# Reading a minibinder's interface with a STAS domain

The surface this minibinder covers, on a STAS domain-containing protein, is mostly helical. It mixes leucines and valines with charged side chains, several of them arginines.

Target sequence: MSSGAPAGHPHVDTSQPLVMSLPAGPTREEVARLCAELAAAPPGEVRCRIDPHADGLAAVDALARLALAARRRGHRLTFHGAGPGLTALLRLTGLDEVL

Starting binder, 81 residues: MSESARRLIRLINRHPTRNHEAIPEKEEQLHRMSPEQLRQIYSIWLEYFEEEAREVRARTGGGSEEERDILEIVRELEKLW

A model of the two together, with the target as the first chain:
């Protein structure tokens, strides 16, 4: 599928999931924009690539917000690339089981 | 060990989607957190559960047992402020 597909795809039902990225140190505005993208997309599979430097409770909060937005829209959201620090923090906070 | 950390662990472990086992390693790690870090963890869980409760209410029309369980967790977290 073309990476440059224009708005209003002639064929909207692609076989590829929506891909988005969580930057290191995500701002509230950046997270809100990603959540809005989830709300606007038709329900489907979504993959979120986590910047390997994303860490700390701000990143945990961002993941929780994205997961909730995806669930509201009916997406199947998966996260990929969490570093060992973020993974450990998700386990400590208990959020690893709800994301 | 901070009493706040113990309470948070108990609340998290009561959540229906969370593993219910007490985990001594978790308690030790939470012991090392600053009060500021603990407040941030409380805030994340509070926002998460409040959103989950709203979502369940929208889905079920309100009054469900799932919603009541979540709101109990929210009330307990609010006491930790």
């Amino acid at each position: 599928m073309s990476s440059g597909a224009p708005a209003g795809h002639p064929h909207v039902d692609t076989s590829q999931p929506l891909v988005m990225s969580l930057p290191a140190g995500p701002t509230r505005e950046e997270v809100a924009r990603l959540c809005a993208e989830l709300a606007a997309a038709p329900p489907g599979e979504v993959r979120c690539r986590i910047d390997p430097h994303a860490d700390g409770l701000a990143a945990v909060d961002a993941l929780a917000r994205l997961a909730l937005a995806a669930r509201r829209r009916g997406h199947r959201l998966t996260f990929h690339g969490a570093g060992p620090g973020l993974t450990a923090l998700l386990r400590l906070t208990g959020l690893d089981e709800v994301l | 060990m901070s009493e706040s950390a113990r309470r948070l662990i108990r609340l998290i472990n009561r959540h229906p989607t969370r593993n219910h086992e007490a985990i001594p390693e978790k308690e030790e790690q939470l012991h090392r957190m600053s009060p500021e870090q603990l407040r941030q963890i409380y805030s994340i869980w509070l926002e998460y559960f409040e959103e989950e409760a709203r979502e369940v209410r929208a889905r079920t029309g309100g009054g469900s047992e799932e919603e009541r369980d979540i709101l109990e967790i929210v009330r307990e977290l609010e006491k930790l402020w």

One stretch of the site runs from target Leu57 to Arg72, and another from target Leu89 to Leu99. All structures and binding outcomes here are computed predictions, not measurements.

Each variant makes one or more swaps in the current lead, the best binder so far. Swaps carry forward only when their variant becomes the lead. Target residues are labelled as such, and all others belong to the binder.

## Glu47→Leu

Q: Glu47, in helix 3, forms a salt bridge with target Arg65. In the computational model, does Glu47→Leu tighten or loosen the complex?

A: It tightens the modelled complex, and this variant becomes the lead. Leucine rests against target Arg65, probably using the hydrocarbon stem beneath the arginine's charged tip.

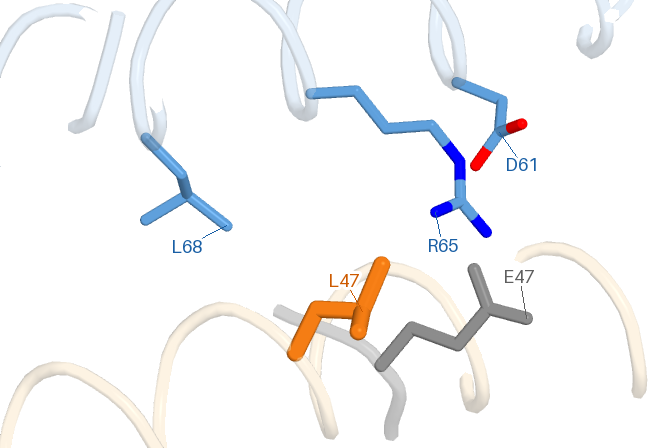
Glu47→Leu, with the old side chain gray, the new one orange, and target Asp61, Arg65 and Leu68 blue. Here and below, any dashes link polar atoms that lie close in one sampled model; a bond that most other predictions lack is treated as absent in the text.

## Ile44→Ala

Q: Ile44, in helix 3, contacts target Val60, Asp61 and Leu95. Is the Ile44→Ala variant a weaker or stronger partner?

A: Far weaker, the prediction suggests. No reliable binding arrangement emerges, perhaps because alanine's lone methyl group leaves a gap in the interface.

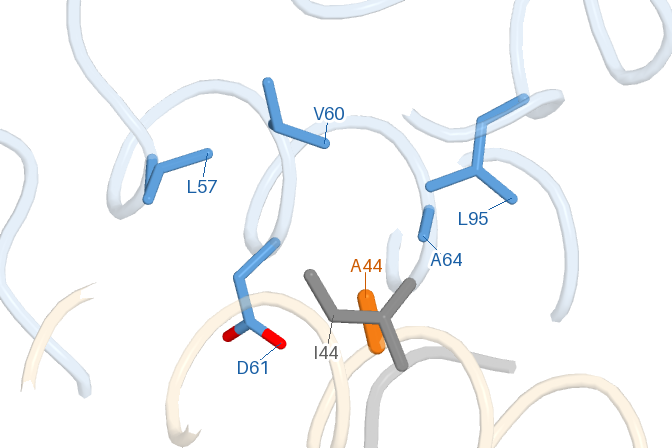
Ile44→Ala with target Val60, Asp61 and Leu95.

## Pro16→Leu and Trp81→Val

Q: Neither Pro16, in helix 1, nor the terminal Trp81 consistently touches the target. What is your verdict on Pro16→Leu with Trp81→Val: tighter, looser or the same?

A: Much tighter, as predicted, and both swaps join the lead. Leu16 meets target Gly94 and Val98, while Val81 makes no lasting contact. Ile44 and Trp45 lose touch with target Leu95, and Trp45 also with target Gly94. The new nonpolar packing may explain the gain, but neither swap is tested alone.

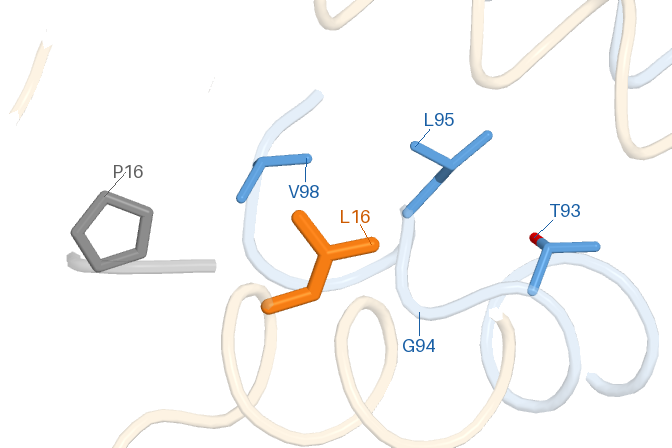
Pro16→Leu with target Gly94 and Val98, the old binder overlaid on the new pose.

## Asn13→Leu

Q: Asn13, in helix 1, grazes target Leu92. Is Asn13→Leu tolerated without loss of affinity?

A: Yes, and predicted affinity even improves, making this the lead. Leu13 brushes target Leu92, Thr93 and Gly94. Arg18 gains packing against target Glu97, and Trp45 against target Leu95, so the benefit may be partly indirect.

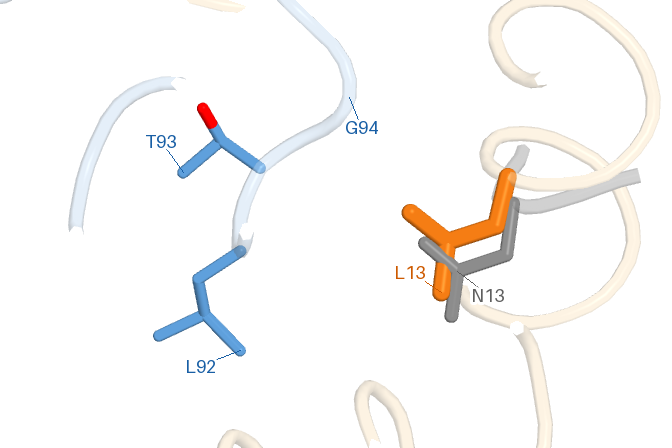
Asn13→Leu with target Leu92, Thr93 and Gly94.

## Arg54→Gln

Q: Arg54, in helix 3, sits near another positive charge, target Arg72. Does Arg54→Gln tighten or loosen the complex?

A: Neither; modelled binding is essentially unchanged, and the lead stays. Gln54 has no regular partner. Any repulsion it relieves is probably small.

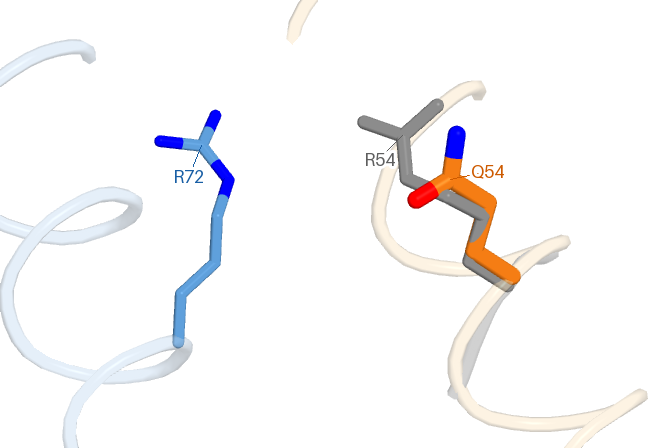
Arg54→Gln with target Arg72.

## Gln37→Thr

Q: Gln37, in helix 3, lies against target Leu57. Is the Gln37→Thr variant a weaker or stronger partner?

A: Apparently neither, in the model. The shorter threonine only skims target Leu57, but Ile44 now reaches that residue, possibly compensating.

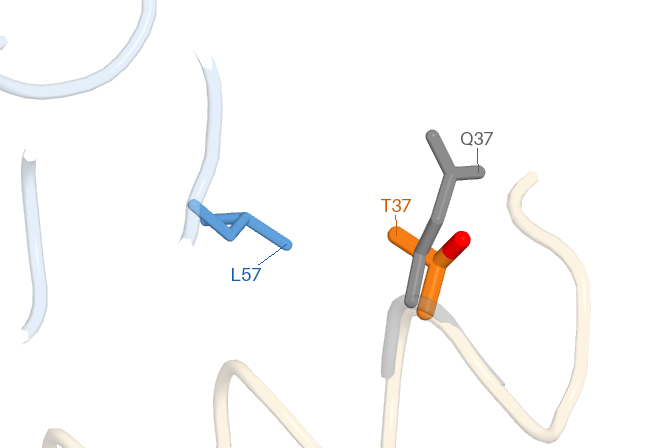
Gln37→Thr with target Leu57.

## Ile44→Lys

Q: In the current lead, Ile44 contacts target Val60 and Asp61. Is binding with Ile44→Lys tighter, looser or the same?

A: Far looser, by prediction, with no dependable placement of the binder. Although target Asp61 offers an opposite charge, burying lysine probably costs more than pairing could repay.

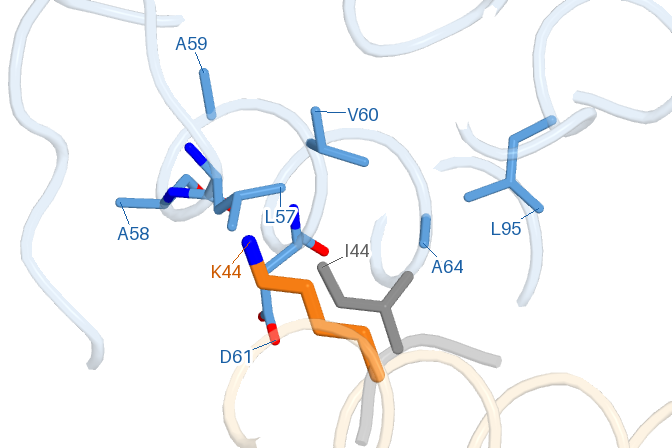
Ile44→Lys overlaid on the earlier design's pose, with target Val60, Asp61 and Leu95.

## Leu30→Met and Leu47→Met

Q: Leu30, in helix 2, touches target Leu92, while Leu47 touches target Arg65 and Leu68. Are Leu30→Met and Leu47→Met tolerated together?

A: Yes, with predicted affinity about level, so the leucines stay. Both methionines preserve those contacts, likely because they are similarly nonpolar, and Met47 adds target Ala64. Leu13 settles against target Thr93 and Thr17 hydrogen-bonds to target Glu97, without evident benefit.

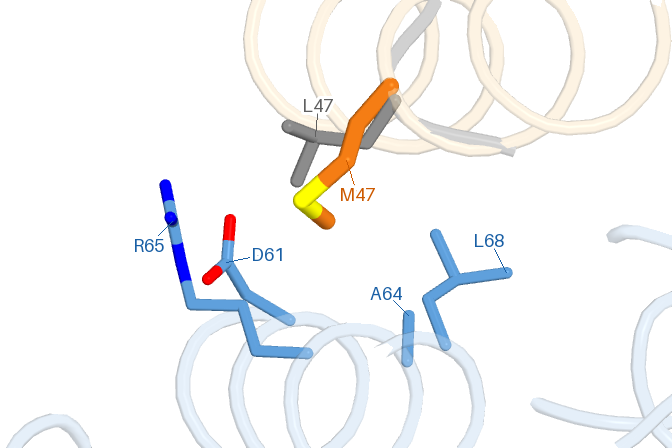
Leu47→Met with target Ala64, Arg65 and Leu68.

## Leu47→Phe

Q: Leu47 lies across target Arg65 and Leu68. Does Leu47→Phe tighten or loosen the complex?

A: Neither, in the model. The ring keeps both partners, and Tyr48 adds contacts with target Leu68, Leu95 and Leu99. Leucine seems to cover this patch well enough already.

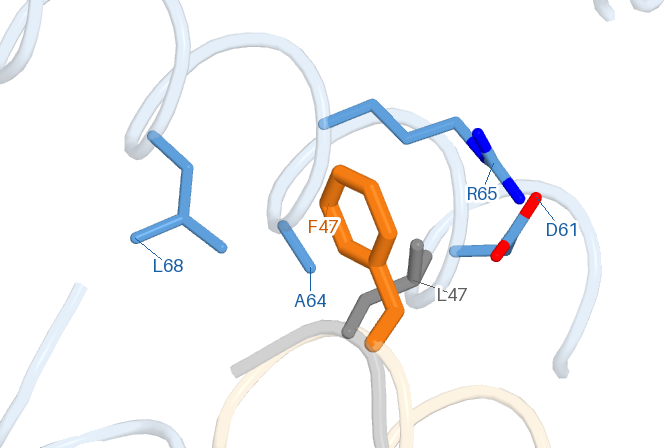
Leu47→Phe with target Arg65 and Leu68.

## Glu55→Asp

Q: Glu55, in helix 3, forms a salt bridge with target Arg71. Is the Glu55→Asp variant a weaker or stronger partner?

A: Neither, the prediction suggests. Aspartate keeps the bridge, presumably because the flexible arginine accommodates a shorter acid.

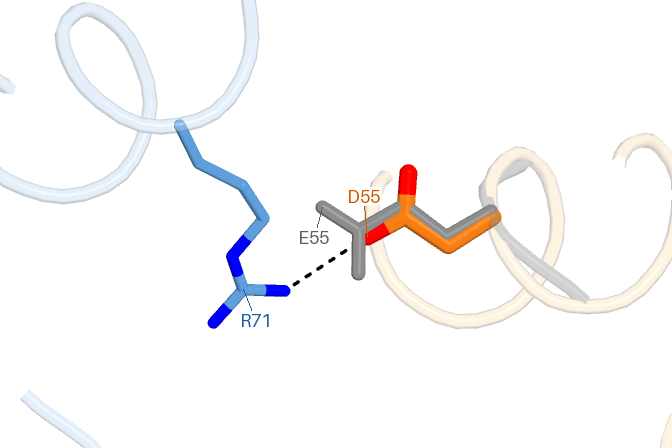
Glu55→Asp with target Arg71.

## Lys26→His and Glu55→Pro

Q: Lys26, in helix 2, lies against target Arg91 and Leu92 and hydrogen-bonds to the former's backbone. Glu55 pairs with target Arg71. Your verdict on Lys26→His with Glu55→Pro: tighter, looser or the same?

A: Much looser, as computed. His26 retains only target Leu92, and Pro55 has no stable contact. Leu16 leaves target Gly94 and Val98, and Arg18 loses its backbone hydrogen bond to target Glu97, though Tyr48 gains target Leu68 and Leu95. Lost polar bonds or proline distorting helix 3 could be responsible; the swaps' effects cannot be separated.

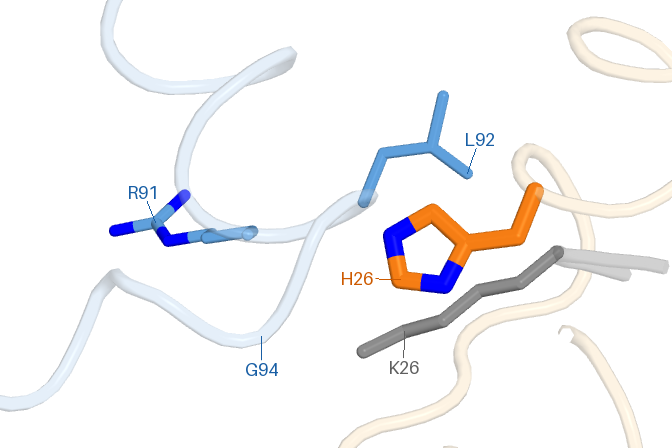
Lys26→His with target Arg91, Leu92 and Gly94.

## Leu30→Phe and Met33→Leu

Q: Leu30 and the loop residue Met33 both rest on target Leu92. Are Leu30→Phe and Met33→Leu tolerated without loss of affinity?

A: Yes, with expected affinity about the same. Phe30 holds the contact while Leu33 scarcely reaches it, which probably leaves enough nonpolar cover.

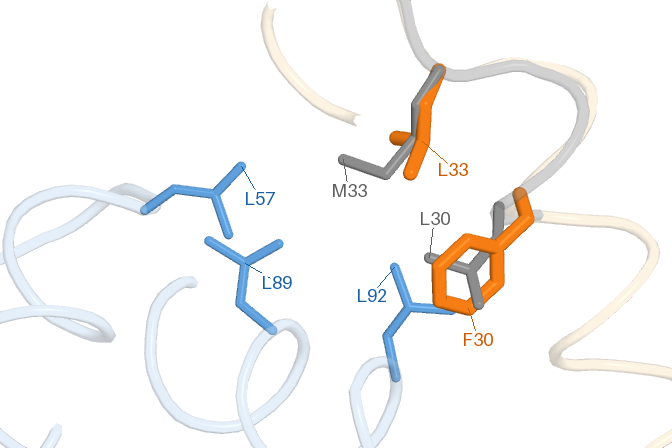
Leu30→Phe and Met33→Leu with target Leu57, Leu89 and Leu92.

## Arg18→Phe

Q: Arg18, in a loop, meets target Glu97 through packing and a backbone hydrogen bond. Does Arg18→Phe tighten or loosen the complex?

A: Neither; modelled binding holds steady. Phe18 makes only glancing contact with target Glu97, suggesting that the original interaction contributes little.

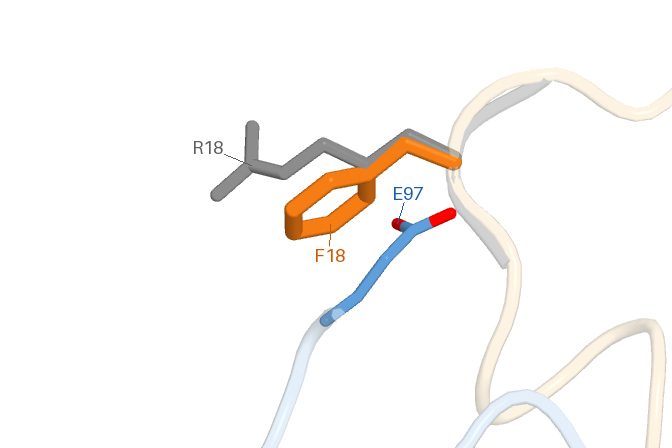
Arg18→Phe with target Glu97.

## Leu30→Lys

Q: Leu30 sits against target Leu92. Is the Leu30→Lys variant a weaker or stronger partner?

A: Far weaker, it appears from the model. Lys30 finds no lasting partner, Leu16 loses target Gly94, and Arg18 releases target Glu97. New contacts, from Ile44 to target Leu95 and from Trp45 to target Gly94 and Val98, do not compensate. A charge likely suits this spot poorly, whereas leucine, methionine and phenylalanine all offer nonpolar surface.

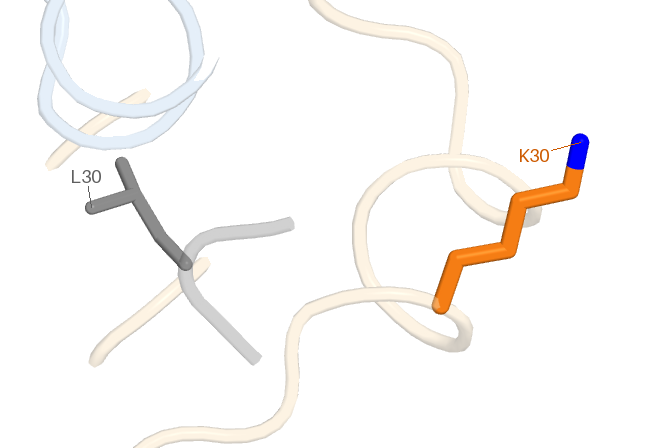
Leu30→Lys, with the old binder overlaid on the new pose.

## Met33→Leu

Q: Met33 touches target Leu92 from its loop. Is binding with Met33→Leu alone tighter, looser or the same?

A: About the same, by prediction. Leucine again just grazes target Leu92, so close packing here seems dispensable.

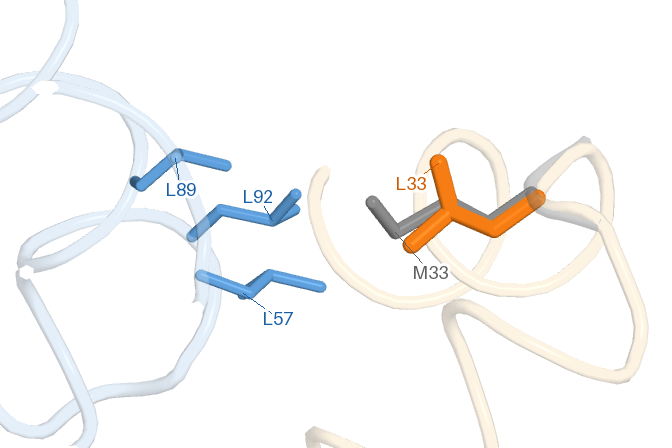
Met33→Leu with target Leu57, Leu89 and Leu92.

## Glu51→Asp

Q: Glu51, in helix 3, contacts target Leu68 and Arg72, forming a salt bridge with the latter. Is Glu51→Asp tolerated?

A: Yes, with computed affinity essentially unchanged. Asp51 keeps target Leu68 and bridges both target Arg71 and Arg72, while Glu55 loses its own bridge. The exchange plausibly evens out.

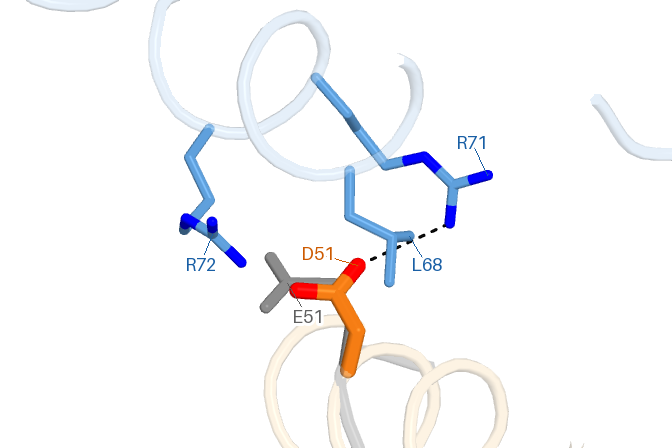
Glu51→Asp with target Leu68, Arg71 and Arg72.

## Leu47→Ile

Q: Leu47 contacts target Arg65 and Leu68. Does Leu47→Ile tighten or loosen the complex?

A: Neither, as modelled. Isoleucine keeps only target Arg65, suggesting that nonpolar character matters more here than exact shape.

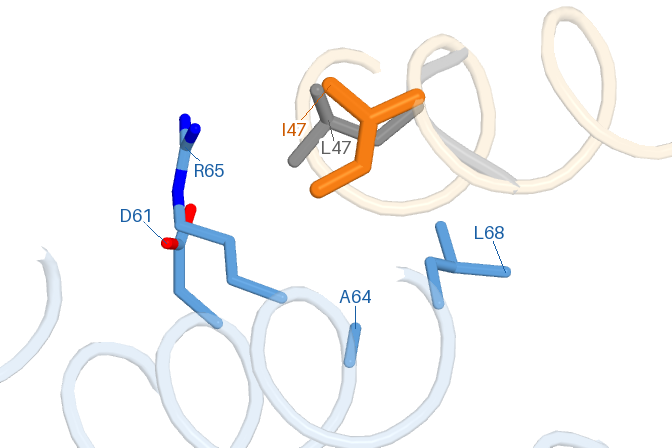
Leu47→Ile with target Arg65 and Leu68.

## Glu78→Arg

Q: Glu78, in helix 4, has no consistent target contact. Is the Glu78→Arg variant a weaker or stronger partner?

A: Apparently neither, by prediction. Arginine finds no partner either, so the charge reversal probably lies too far from the interface to matter.

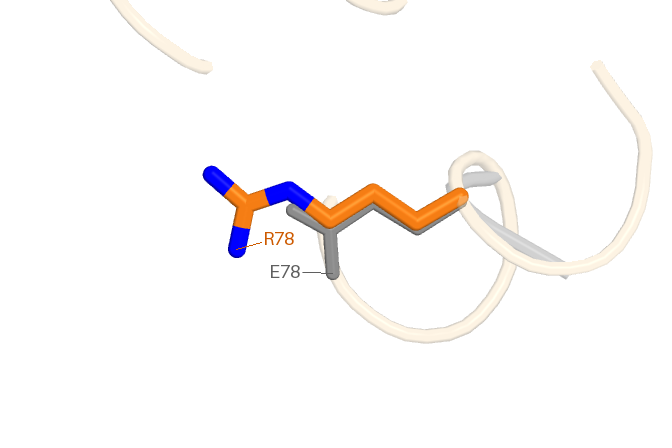
Glu78→Arg, with no target residue near enough to draw.

## Tyr48→Phe

Q: Tyr48, in helix 3, leans on target Val98. Your verdict on Tyr48→Phe: tighter, looser or the same?

A: Much the same, in the model. Phenylalanine preserves the contact, which suggests that the hydroxyl is unnecessary.

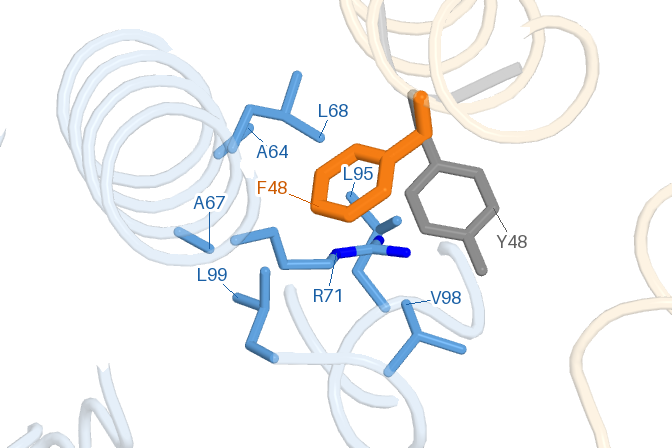
Tyr48→Phe with target Leu68, Leu95, Val98 and Leu99.

## The best design and what this target wants

The best design carries Asn13→Leu, Pro16→Leu, Glu47→Leu and Trp81→Val. It is predicted to bind far better than the start, with a confidently modelled interface.

Final sequence: MSESARRLIRLILRHLTRNHEAIPEKEEQLHRMSPEQLRQIYSIWLLYFEEEAREVRARTGGGSEEERDILEIVRELEKLV

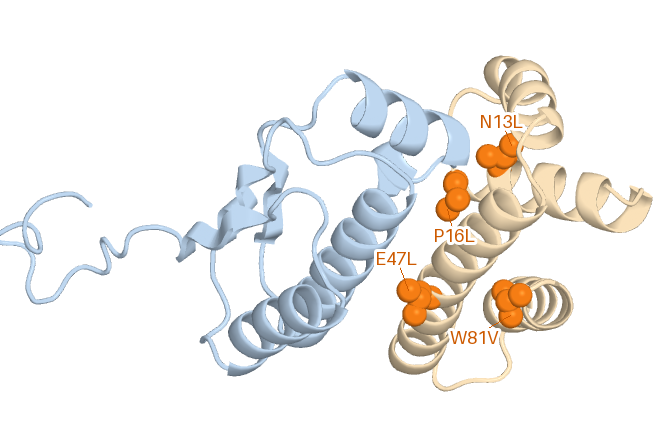
The final complex, with the target pale blue, the binder pale orange and side chains that differ from the start as orange spheres.

The predictions favor substantial nonpolar side chains at binder position 44, against target Val60 and Asp61, and position 30, against target Leu92. Isoleucine is the best tried at 44, while 30 accepts leucine or, in paired swaps, methionine or phenylalanine. At 47, leucine beats glutamate despite facing target Arg65, and methionine, phenylalanine and isoleucine serve about as well as leucine. Leucine is also favored at 13 and, together with Val81, at 16.

Ile41 and Trp45 cover target Thr93 in the model, though neither is varied. Either tested aromatic ring suits 48, and either acid suits 51 and 55, opposite target Arg71 and Arg72. The swaps at 18, 33, 37, 54 and 78 change little.

The predictions argue against shrinking 44 to alanine, placing lysine at 30 or 44, and combining histidine at 26 with proline at 55.